A binder for this site on a bacterial esterase faces a problem of mixed chemistry. Acidic and basic side chains lie among nonpolar ones across strands and loops, and covering a charge costs it water that a polar partner must replace.

Target sequence: MIENEYRFLRRVQFHETDVMGVVHHVNYLKYFEEARVDWLRWAGLESTHFPQADRMLAVLHSQVFHDGPSRFGDELEIRLQTRVLRLKIEFQYVIYKKPENQVIARGSTLHVLLDGDLKPCRPEKRFIDFVEKQKWIETLL

Starting nanobody sequence: QVQLVESGGGLVQAEGSLRLSCLVSGDISNAIFMGWYRQAPGKQREFVARIFSAGGTGYADSVRGRFTISKDNSKKTLYLQMGSLQPEDTAVYYCRLVSDTPYWGQGTQVTVSS

The predicted pose of the binder on its target:
């Protein structure tokens, strides 16, 4: 099994935490989005999506497992894997706290691609081709 | 690096019980989950059970309710408690650790006689 090369690094910001400095659980969904959007840039696929194209990923389902806390100032590494399931696109994520590499969150988002009329559409061939070259480990969930 | 050593396999009569152990060595701080997989003669290796680092578990439908996965972090040991064993459970059972680099154990034979 071959791991995905993509890694997204970010630091926990003060506004993401509660009075104890612990990240509020909803922010993990935002961290997934940050990684997903940056993944499009990293993959060279930005031109296939909003705002450069009249197409956007709409979330159908999201799920987060909270395996441990993170705090203001923590360095997080977000890894993801992606697959196309007919007209749907699935991302699975794992978040590590650096430098210990402790897993603090896992999750998934399921999407459909919408055109400019907000109707489901097929991903572009080069998007599908790129995703199909990536390795998928069996599950992160 | 990481090494996984299974033990506890053997011959058991149908409806019997058996506990498998997997001794883990090396650094597993980045483990996402550990699990048990099995391979019967002439079949592909299949998922049996997994336990995530925070304790959440998952089971294959064929073993749900009969098998229990657990871990003891102080002993660095993964367990599979197998109850109500049937001849169809006969297989080589493998311990697995999944992280950036996945690891497999060597396997332990479980044979369930009718």
């Amino acid at each position: 099994m071959i791991e995905n090369e993509y890694r997204f690094l970010r630091r926990v910001q003060f506004h993401e935490t509660d009075v104890m400095g612990v990240v509020h659980h909803v922010n993990y969904l935002k961290y997934f989005e940050e990684a997903r959007v940056d993944w499009l840039r990293w993959a060279g696929l930005e031109s296939t999506h909003f705002p450069q194209a009249d197409r956007m990923l709409a979330v159908l389902h999201s799920q987060v497992f909270h395996d441990g806390p993170s705090r203001f100032g923590d360095e997080l590494e977000i890894r993801l894997q992606t697959r196309v399931l007919r007209l749907k696109i699935e991302f699975q994520y794992v978040i590590y706290k650096k430098p210990e590499n402790q897993v603090i969150a896992r999750g998934s988002t399921l999407h459909v691609l919408l055109d400019g009329d907000l109707k489901p559409c097929r991903p572009e061939k080069r998007f599908i081709d790129f995703v199909e070259k990536q390795k998928w480990i069996e599950t992160l969930l | 690096q990481v090494q996984l050593v299974e033990s506890g396999g053997g011959l058991v009569q149908a409806e019997g019980s058996l506990r498998l152990s997997c001794l883990v060595s090396g650094d597993i701080s980045n483990a996402i989950f550990m699990g048990w997989y099995r391979q019967a003669p002439g079949k592909q290796r299949e998922f049996v059970a997994r336990i995530f680092s925070a304790g959440g578990t998952g089971y294959a439908d064929s073993v749900r309710g009969r098998f229990t996965i657990s871990k003891d972090n102080s002993k660095k040991t993964l367990y599979l408690q197998m109850g109500s064993l049937q001849p169809e459970d006969t297989a080589v059972y493998y311990c697995r650790l999944v992280s950036d680099t996945p690891y497999w154990g060597q396997g332990t034979q479980v044979t369930v006689s009718s």

All structures and changes in binding described here come from computation, not experiment. Numbering is sequential along each chain, rather than by an antibody scheme. Edits are always to the binder, and each mutant is compared with the template, the best design so far.

Q: Does the mutant with R50→K and R96→I lose or gain affinity?

A: It is predicted to lose affinity. In the template, R50 in CDR2 and R96 in CDR3 both form salt bridges with target E138. The mutant cannot be placed reliably, so weaker charge pairing is only an inference, and neither edit can be blamed alone.

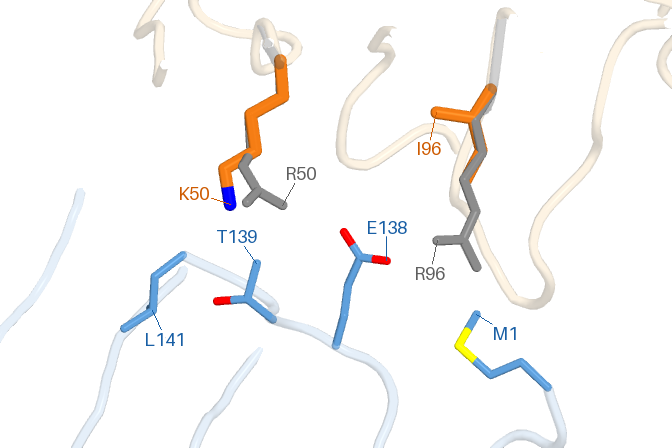
R50→K and R96→I overlaid on the template's pose near target E138, with old side chains gray, new ones orange and target residues blue. Only one of the repeated predictions is pictured each time, with dashes for its possible hydrogen bonds; only those that persist from model to model count as bonds in the text.

Q: How does F33→L affect affinity?

A: Predicted affinity decreases sharply. F33 in CDR1 rests against target E138, while the mutant has no dependable pose. Leucine may be unable to replace the ring's broad, flat surface.

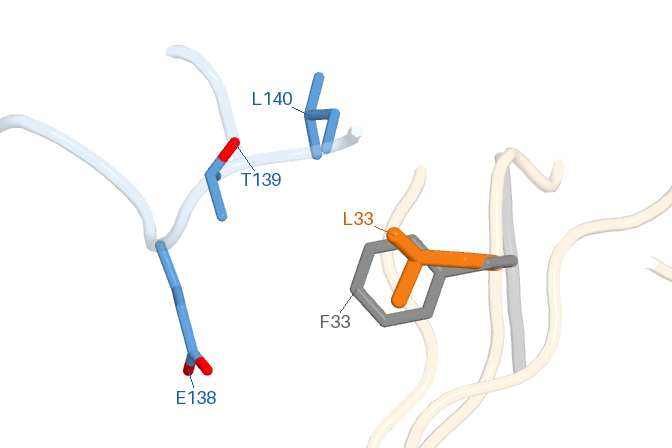
F33→L beside target E138, T139 and L140.

Q: How does F52→Y with D100→E rate for binding?

A: Harmful, by prediction. Y52 in CDR2 gains a hydrogen bond to the backbone of target L141 but leaves L140. In CDR3, the longer acid keeps the salt bridge to target R79 and loses R7. Binder S29 and P102 also lose contacts, so the cause is unresolved.

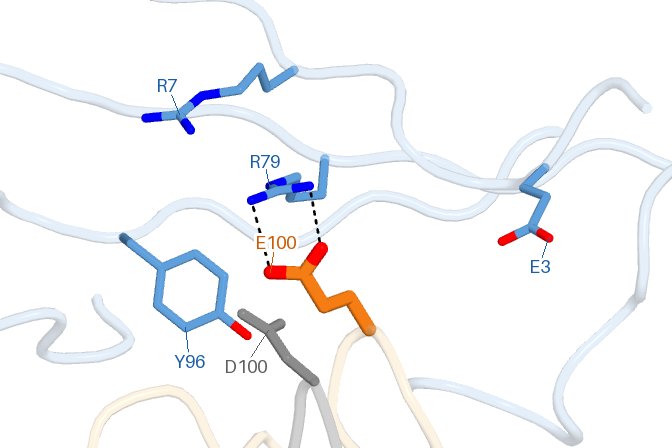
D100→E near target R7, R79 and Y96.

Q: Would N30→W beat the template at binding?

A: Probably not; it is expected to fall far short. N30 in CDR1 only grazes target Y96, N101 and V103. The bulky indole may not fit, though there is no trustworthy pose to confirm this.

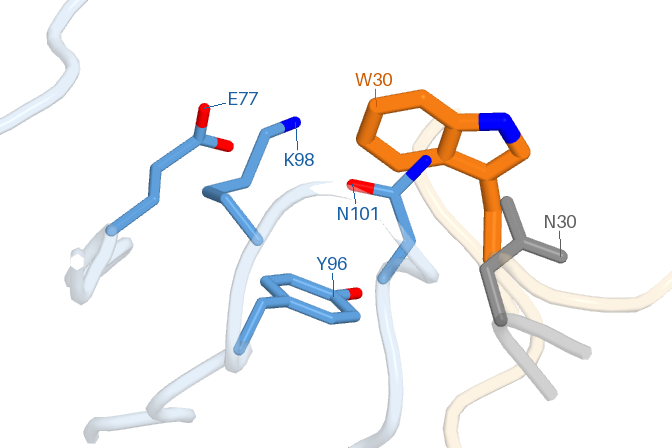
N30→W near target E77, Y96 and N101.

Q: Does P102→G lose or gain affinity?

A: It gains predicted affinity and becomes the template. This CDR3 position gives up proline's contact with target M1, and binder S29 loses a hydrogen bond to the backbone of target E100. These losses do not explain the gain; glycine may let the loop relax.

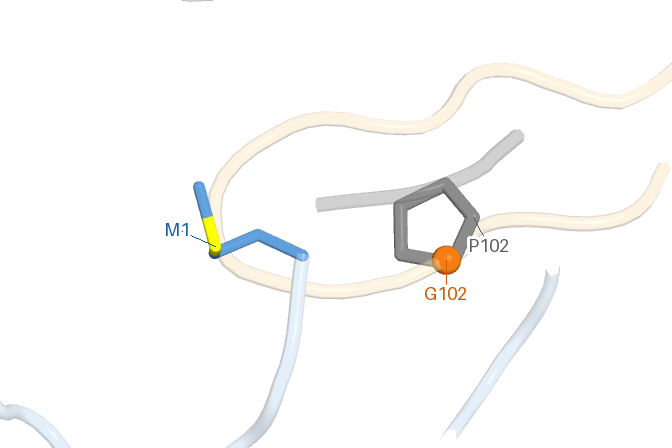
P102→G beside target M1.

Q: What does F52→W do to affinity?

A: Computed affinity decreases. Both rings lie against target R106, L140 and L141, so the larger one finds no new partner, and the contacts leave the loss unexplained.

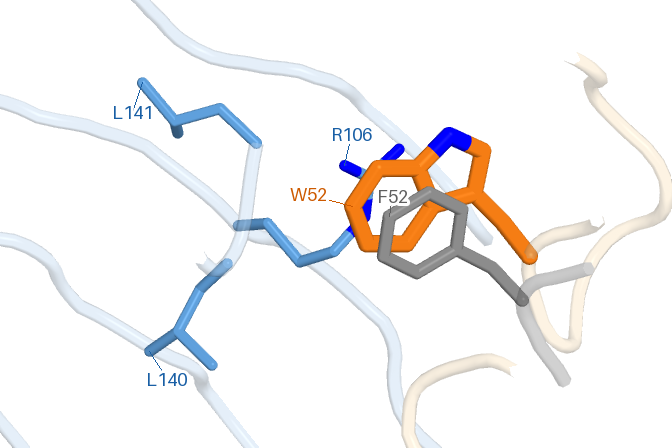
F52→W with target R106, L140 and L141.

Q: How should S29→D with S99→M be rated?

A: Most likely harmful to modelled binding. S29 in CDR1 loses its hydrogen bond to target N101. In CDR3, a bond between the backbones of S99 and target M1 disappears, and methionine merely brushes target Y96. Either loss could matter.

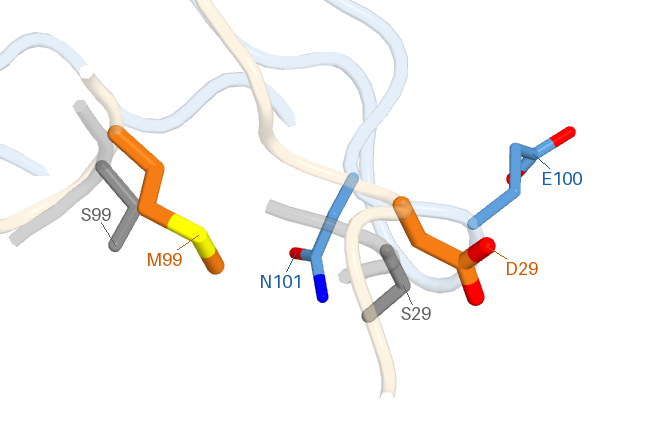
S99→M and S29→D with target E100 and N101.

Q: If built, would S29→T with S99→V beat the template?

A: Probably not; its predicted binding is far weaker. The serines hydrogen-bond to target N101 and M1, whereas the mutant finds no convincing placement. Side chains branching next to the backbone may distort either loop.

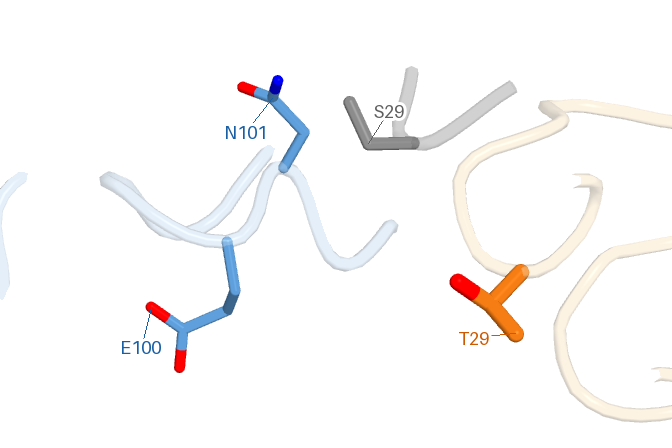
S29→T overlaid on the template's pose near target E100 and N101.

Q: Does N30→G with D100→L lose or gain affinity?

A: Neither is predicted, so the template stays. G30 keeps a backbone hydrogen bond to target Y96 and trades packing on Y96 and N101 for a bond to the N101 backbone. L100 replaces a salt bridge to target R79 with packing. The effects may be small or may cancel.

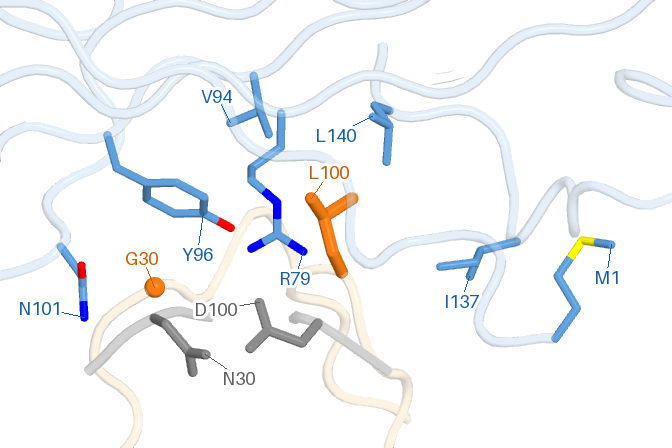
D100→L and N30→G with target R79, Y96 and N101.

Q: How does I32→L affect affinity?

A: Expected affinity decreases greatly. I32 in CDR1 sits against target V94, and the mutant's position is uncertain. These side chains are nonpolar isomers, which suggests that shape matters here.

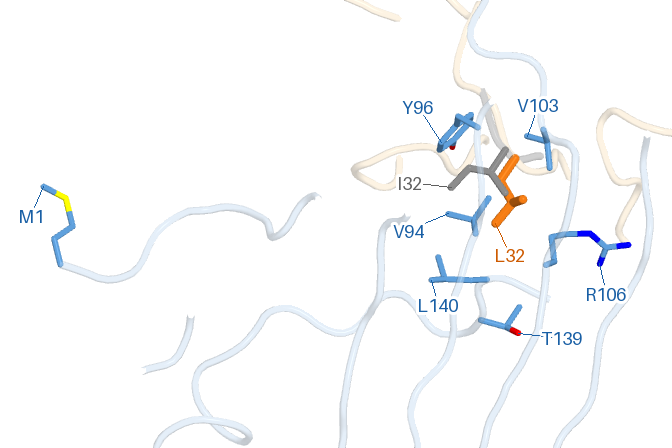
I32→L near target V94, Y96 and L140.

Q: How does R50→K alone rate?

A: Beneficial to predicted binding, and it is carried forward. The salt bridge to target E138 gives way to a hydrogen bond with the L141 backbone, and binder I32 gains contact with target L140. Binder R96 remains to pair with E138, hinting that its removal hurts the earlier double mutant.

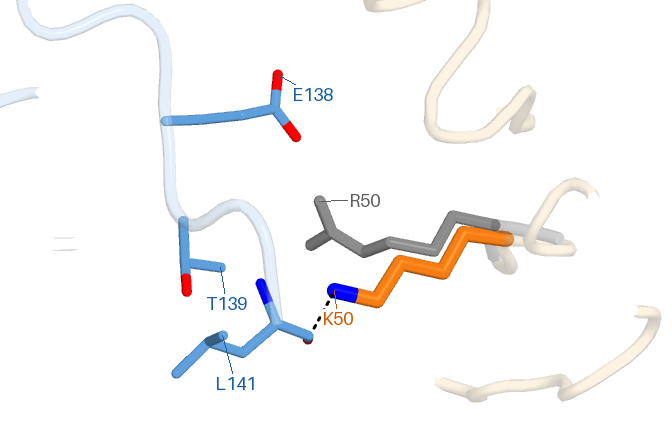
R50→K with target E138, T139 and L141.

Q: Would G102→P outdo the template?

A: Probably not; its computed binding falls short. Proline regains target M1, but binder S29 loses its bond to target N101, and N30 its packing on Y96 and N101. A stiffer CDR3 may shift how CDR1 sits.

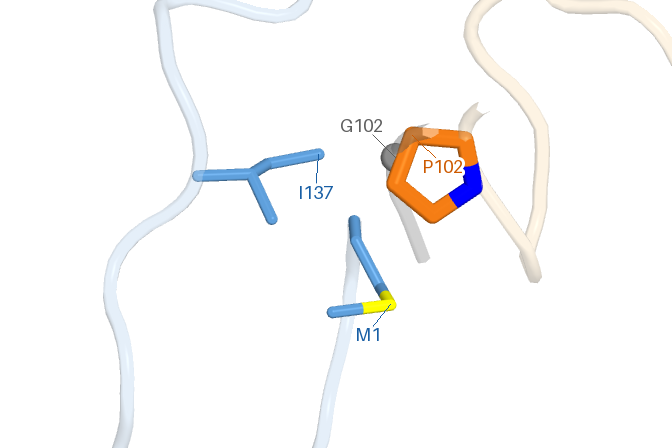
G102→P near target M1 and I137.

Q: Does N30→V lose or gain affinity?

A: It is predicted to lose affinity. Valine retains the backbone bond to target Y96 and contact with N101, but stops packing against Y96. Binder S29 also loses its bond to N101, so a short, branched side chain seems ill suited here.

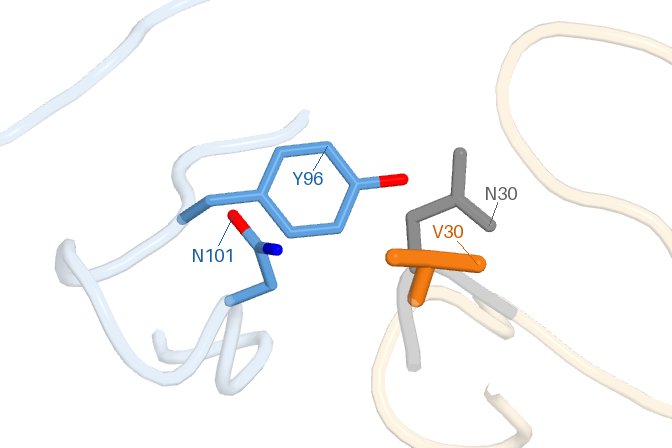
N30→V beside target Y96 and N101.

Q: What effect does D100→N have on affinity?

A: No discernible effect is predicted, and the edit is not kept. The neutral amide loses the salt bridge to target R79 but removes a like charge near target E5, perhaps an even trade.

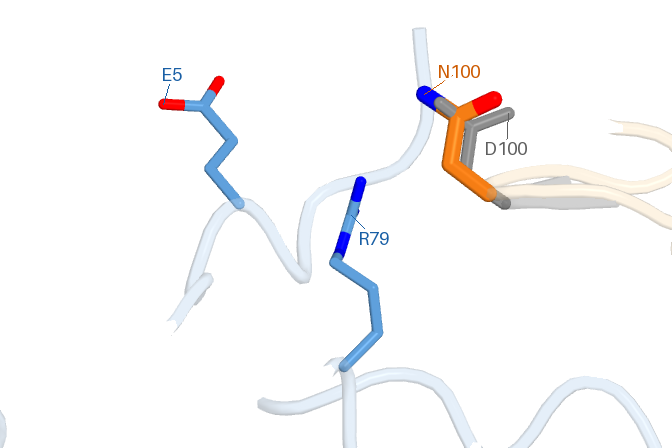
D100→N with target E5 and R79.

Q: How does G102→M rate?

A: Very harmful to modelled binding. Methionine packs against target I137, which glycine hardly reaches, but binder S29 loses target N101 and binder I32 loses target L140. As with proline, a local contact seems to come at CDR1's expense.

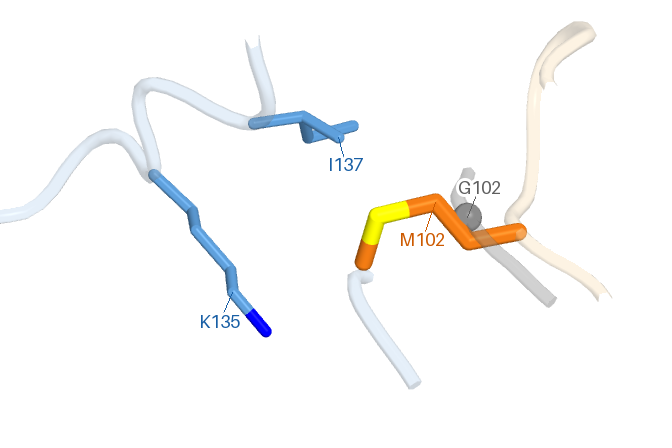
G102→M near target K135 and I137.

Q: Would A54→G with D100→R bind better than the template?

A: Probably not; it is expected to fall short. In CDR2, removing alanine's methyl group nearly ends contact with target D67. R100 reaches target E77 and N101, but puts positive charge beside K98 and aspartate's former partner, R79. Either edit could be responsible.

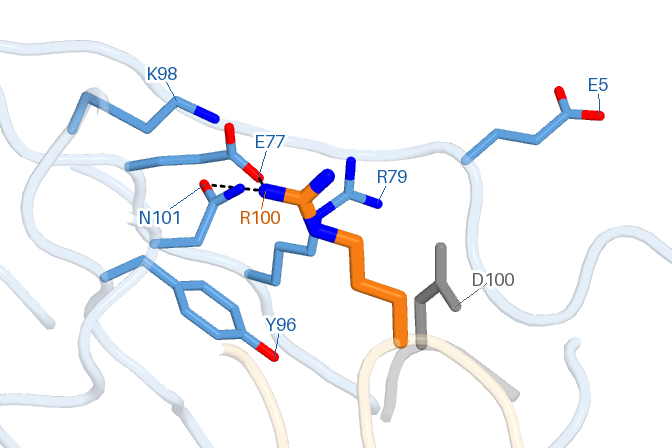
D100→R among target E77, R79, K98 and N101.

Q: Does N30→R with K50→R lose or gain affinity?

A: It gains predicted affinity, and both edits enter the template. R30 keeps asparagine's contacts and adds a salt bridge to target E77 and a hydrogen bond to N101, despite nearby target R7 and K98. R50 exchanges target L141 for E138 and the T139 backbone. Lysine's earlier advantage suggests that R30 drives the gain, but no mutant isolates it.

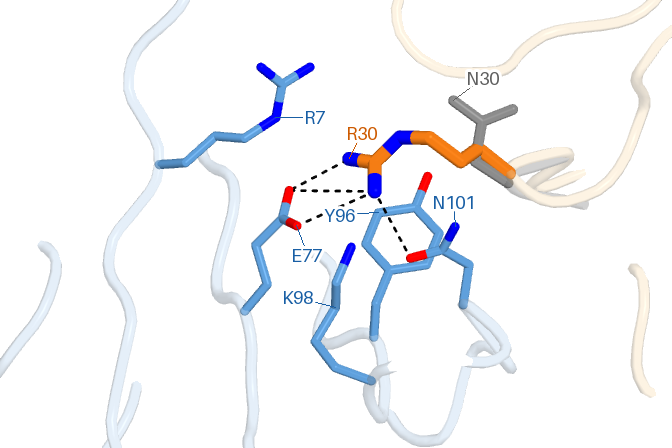
N30→R among target R7, E77, Y96, K98 and N101.

Q: How does R30→S with D100→N affect affinity?

A: Computed affinity decreases steeply. Serine holds target Y96 but loses E77 and N101. N100 swaps salt bridges to target R7 and R79 for a hydrogen bond and packing with E5. D100→N alone is neutral in an earlier template, which points toward R30→S, although aspartate has an extra bridge to lose here.

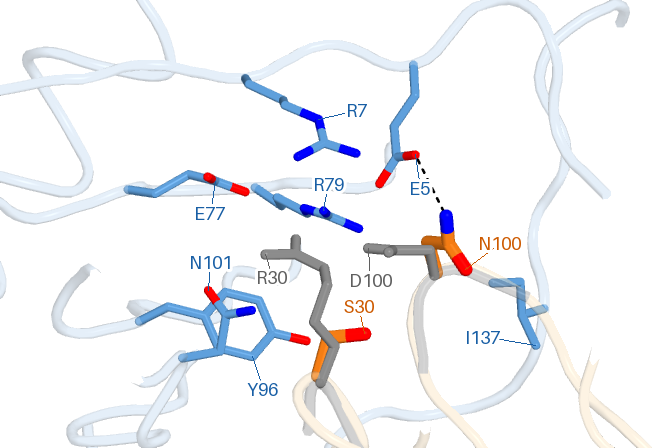
R30→S and D100→N with target E5, R7, E77, R79 and Y96.

The best design overall carries N30→R and P102→G, with position 50 back to arginine. It has a confidently modelled interface and is predicted to bind far better than the start.

Final sequence: QVQLVESGGGLVQAEGSLRLSCLVSGDISRAIFMGWYRQAPGKQREFVARIFSAGGTGYADSVRGRFTISKDNSKKTLYLQMGSLQPEDTAVYYCRLVSDTGYWGQGTQVTVSS

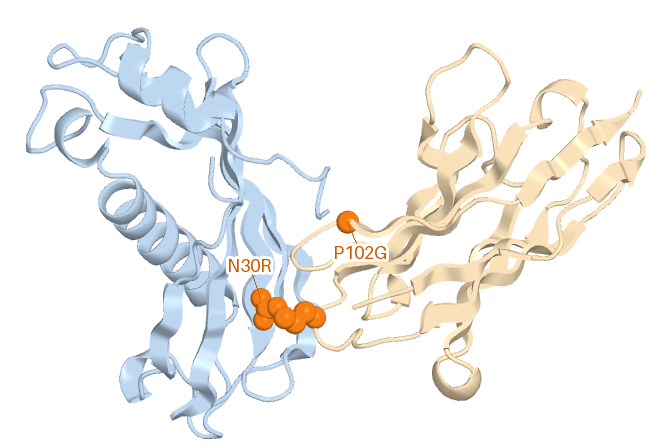
The final complex, with the target pale blue, the binder pale orange and the changes N30→R and P102→G as orange spheres.

The predictions favor a binder that surrounds target E138 with an aromatic F33, a hydrogen-bonding Y37 and a positive R96, supported by arginine or lysine at 50. They favor isoleucine at 32 against target V94, and phenylalanine at 52 against target R106 and L141. Position 30 appears best served by a long, positive side chain that lies along target Y96 and reaches E77, and position 102 by glycine. Binder D100 pairs with target R7 and R79, though earlier templates tolerate neutral replacements.

They disfavor leucine at 32 or 33, tryptophan at 30 or 52, valine at 30, proline or methionine at 102, and replacing the serines at 29 and 99 together. A new contact at an edited position should always be weighed against what the other loops lose.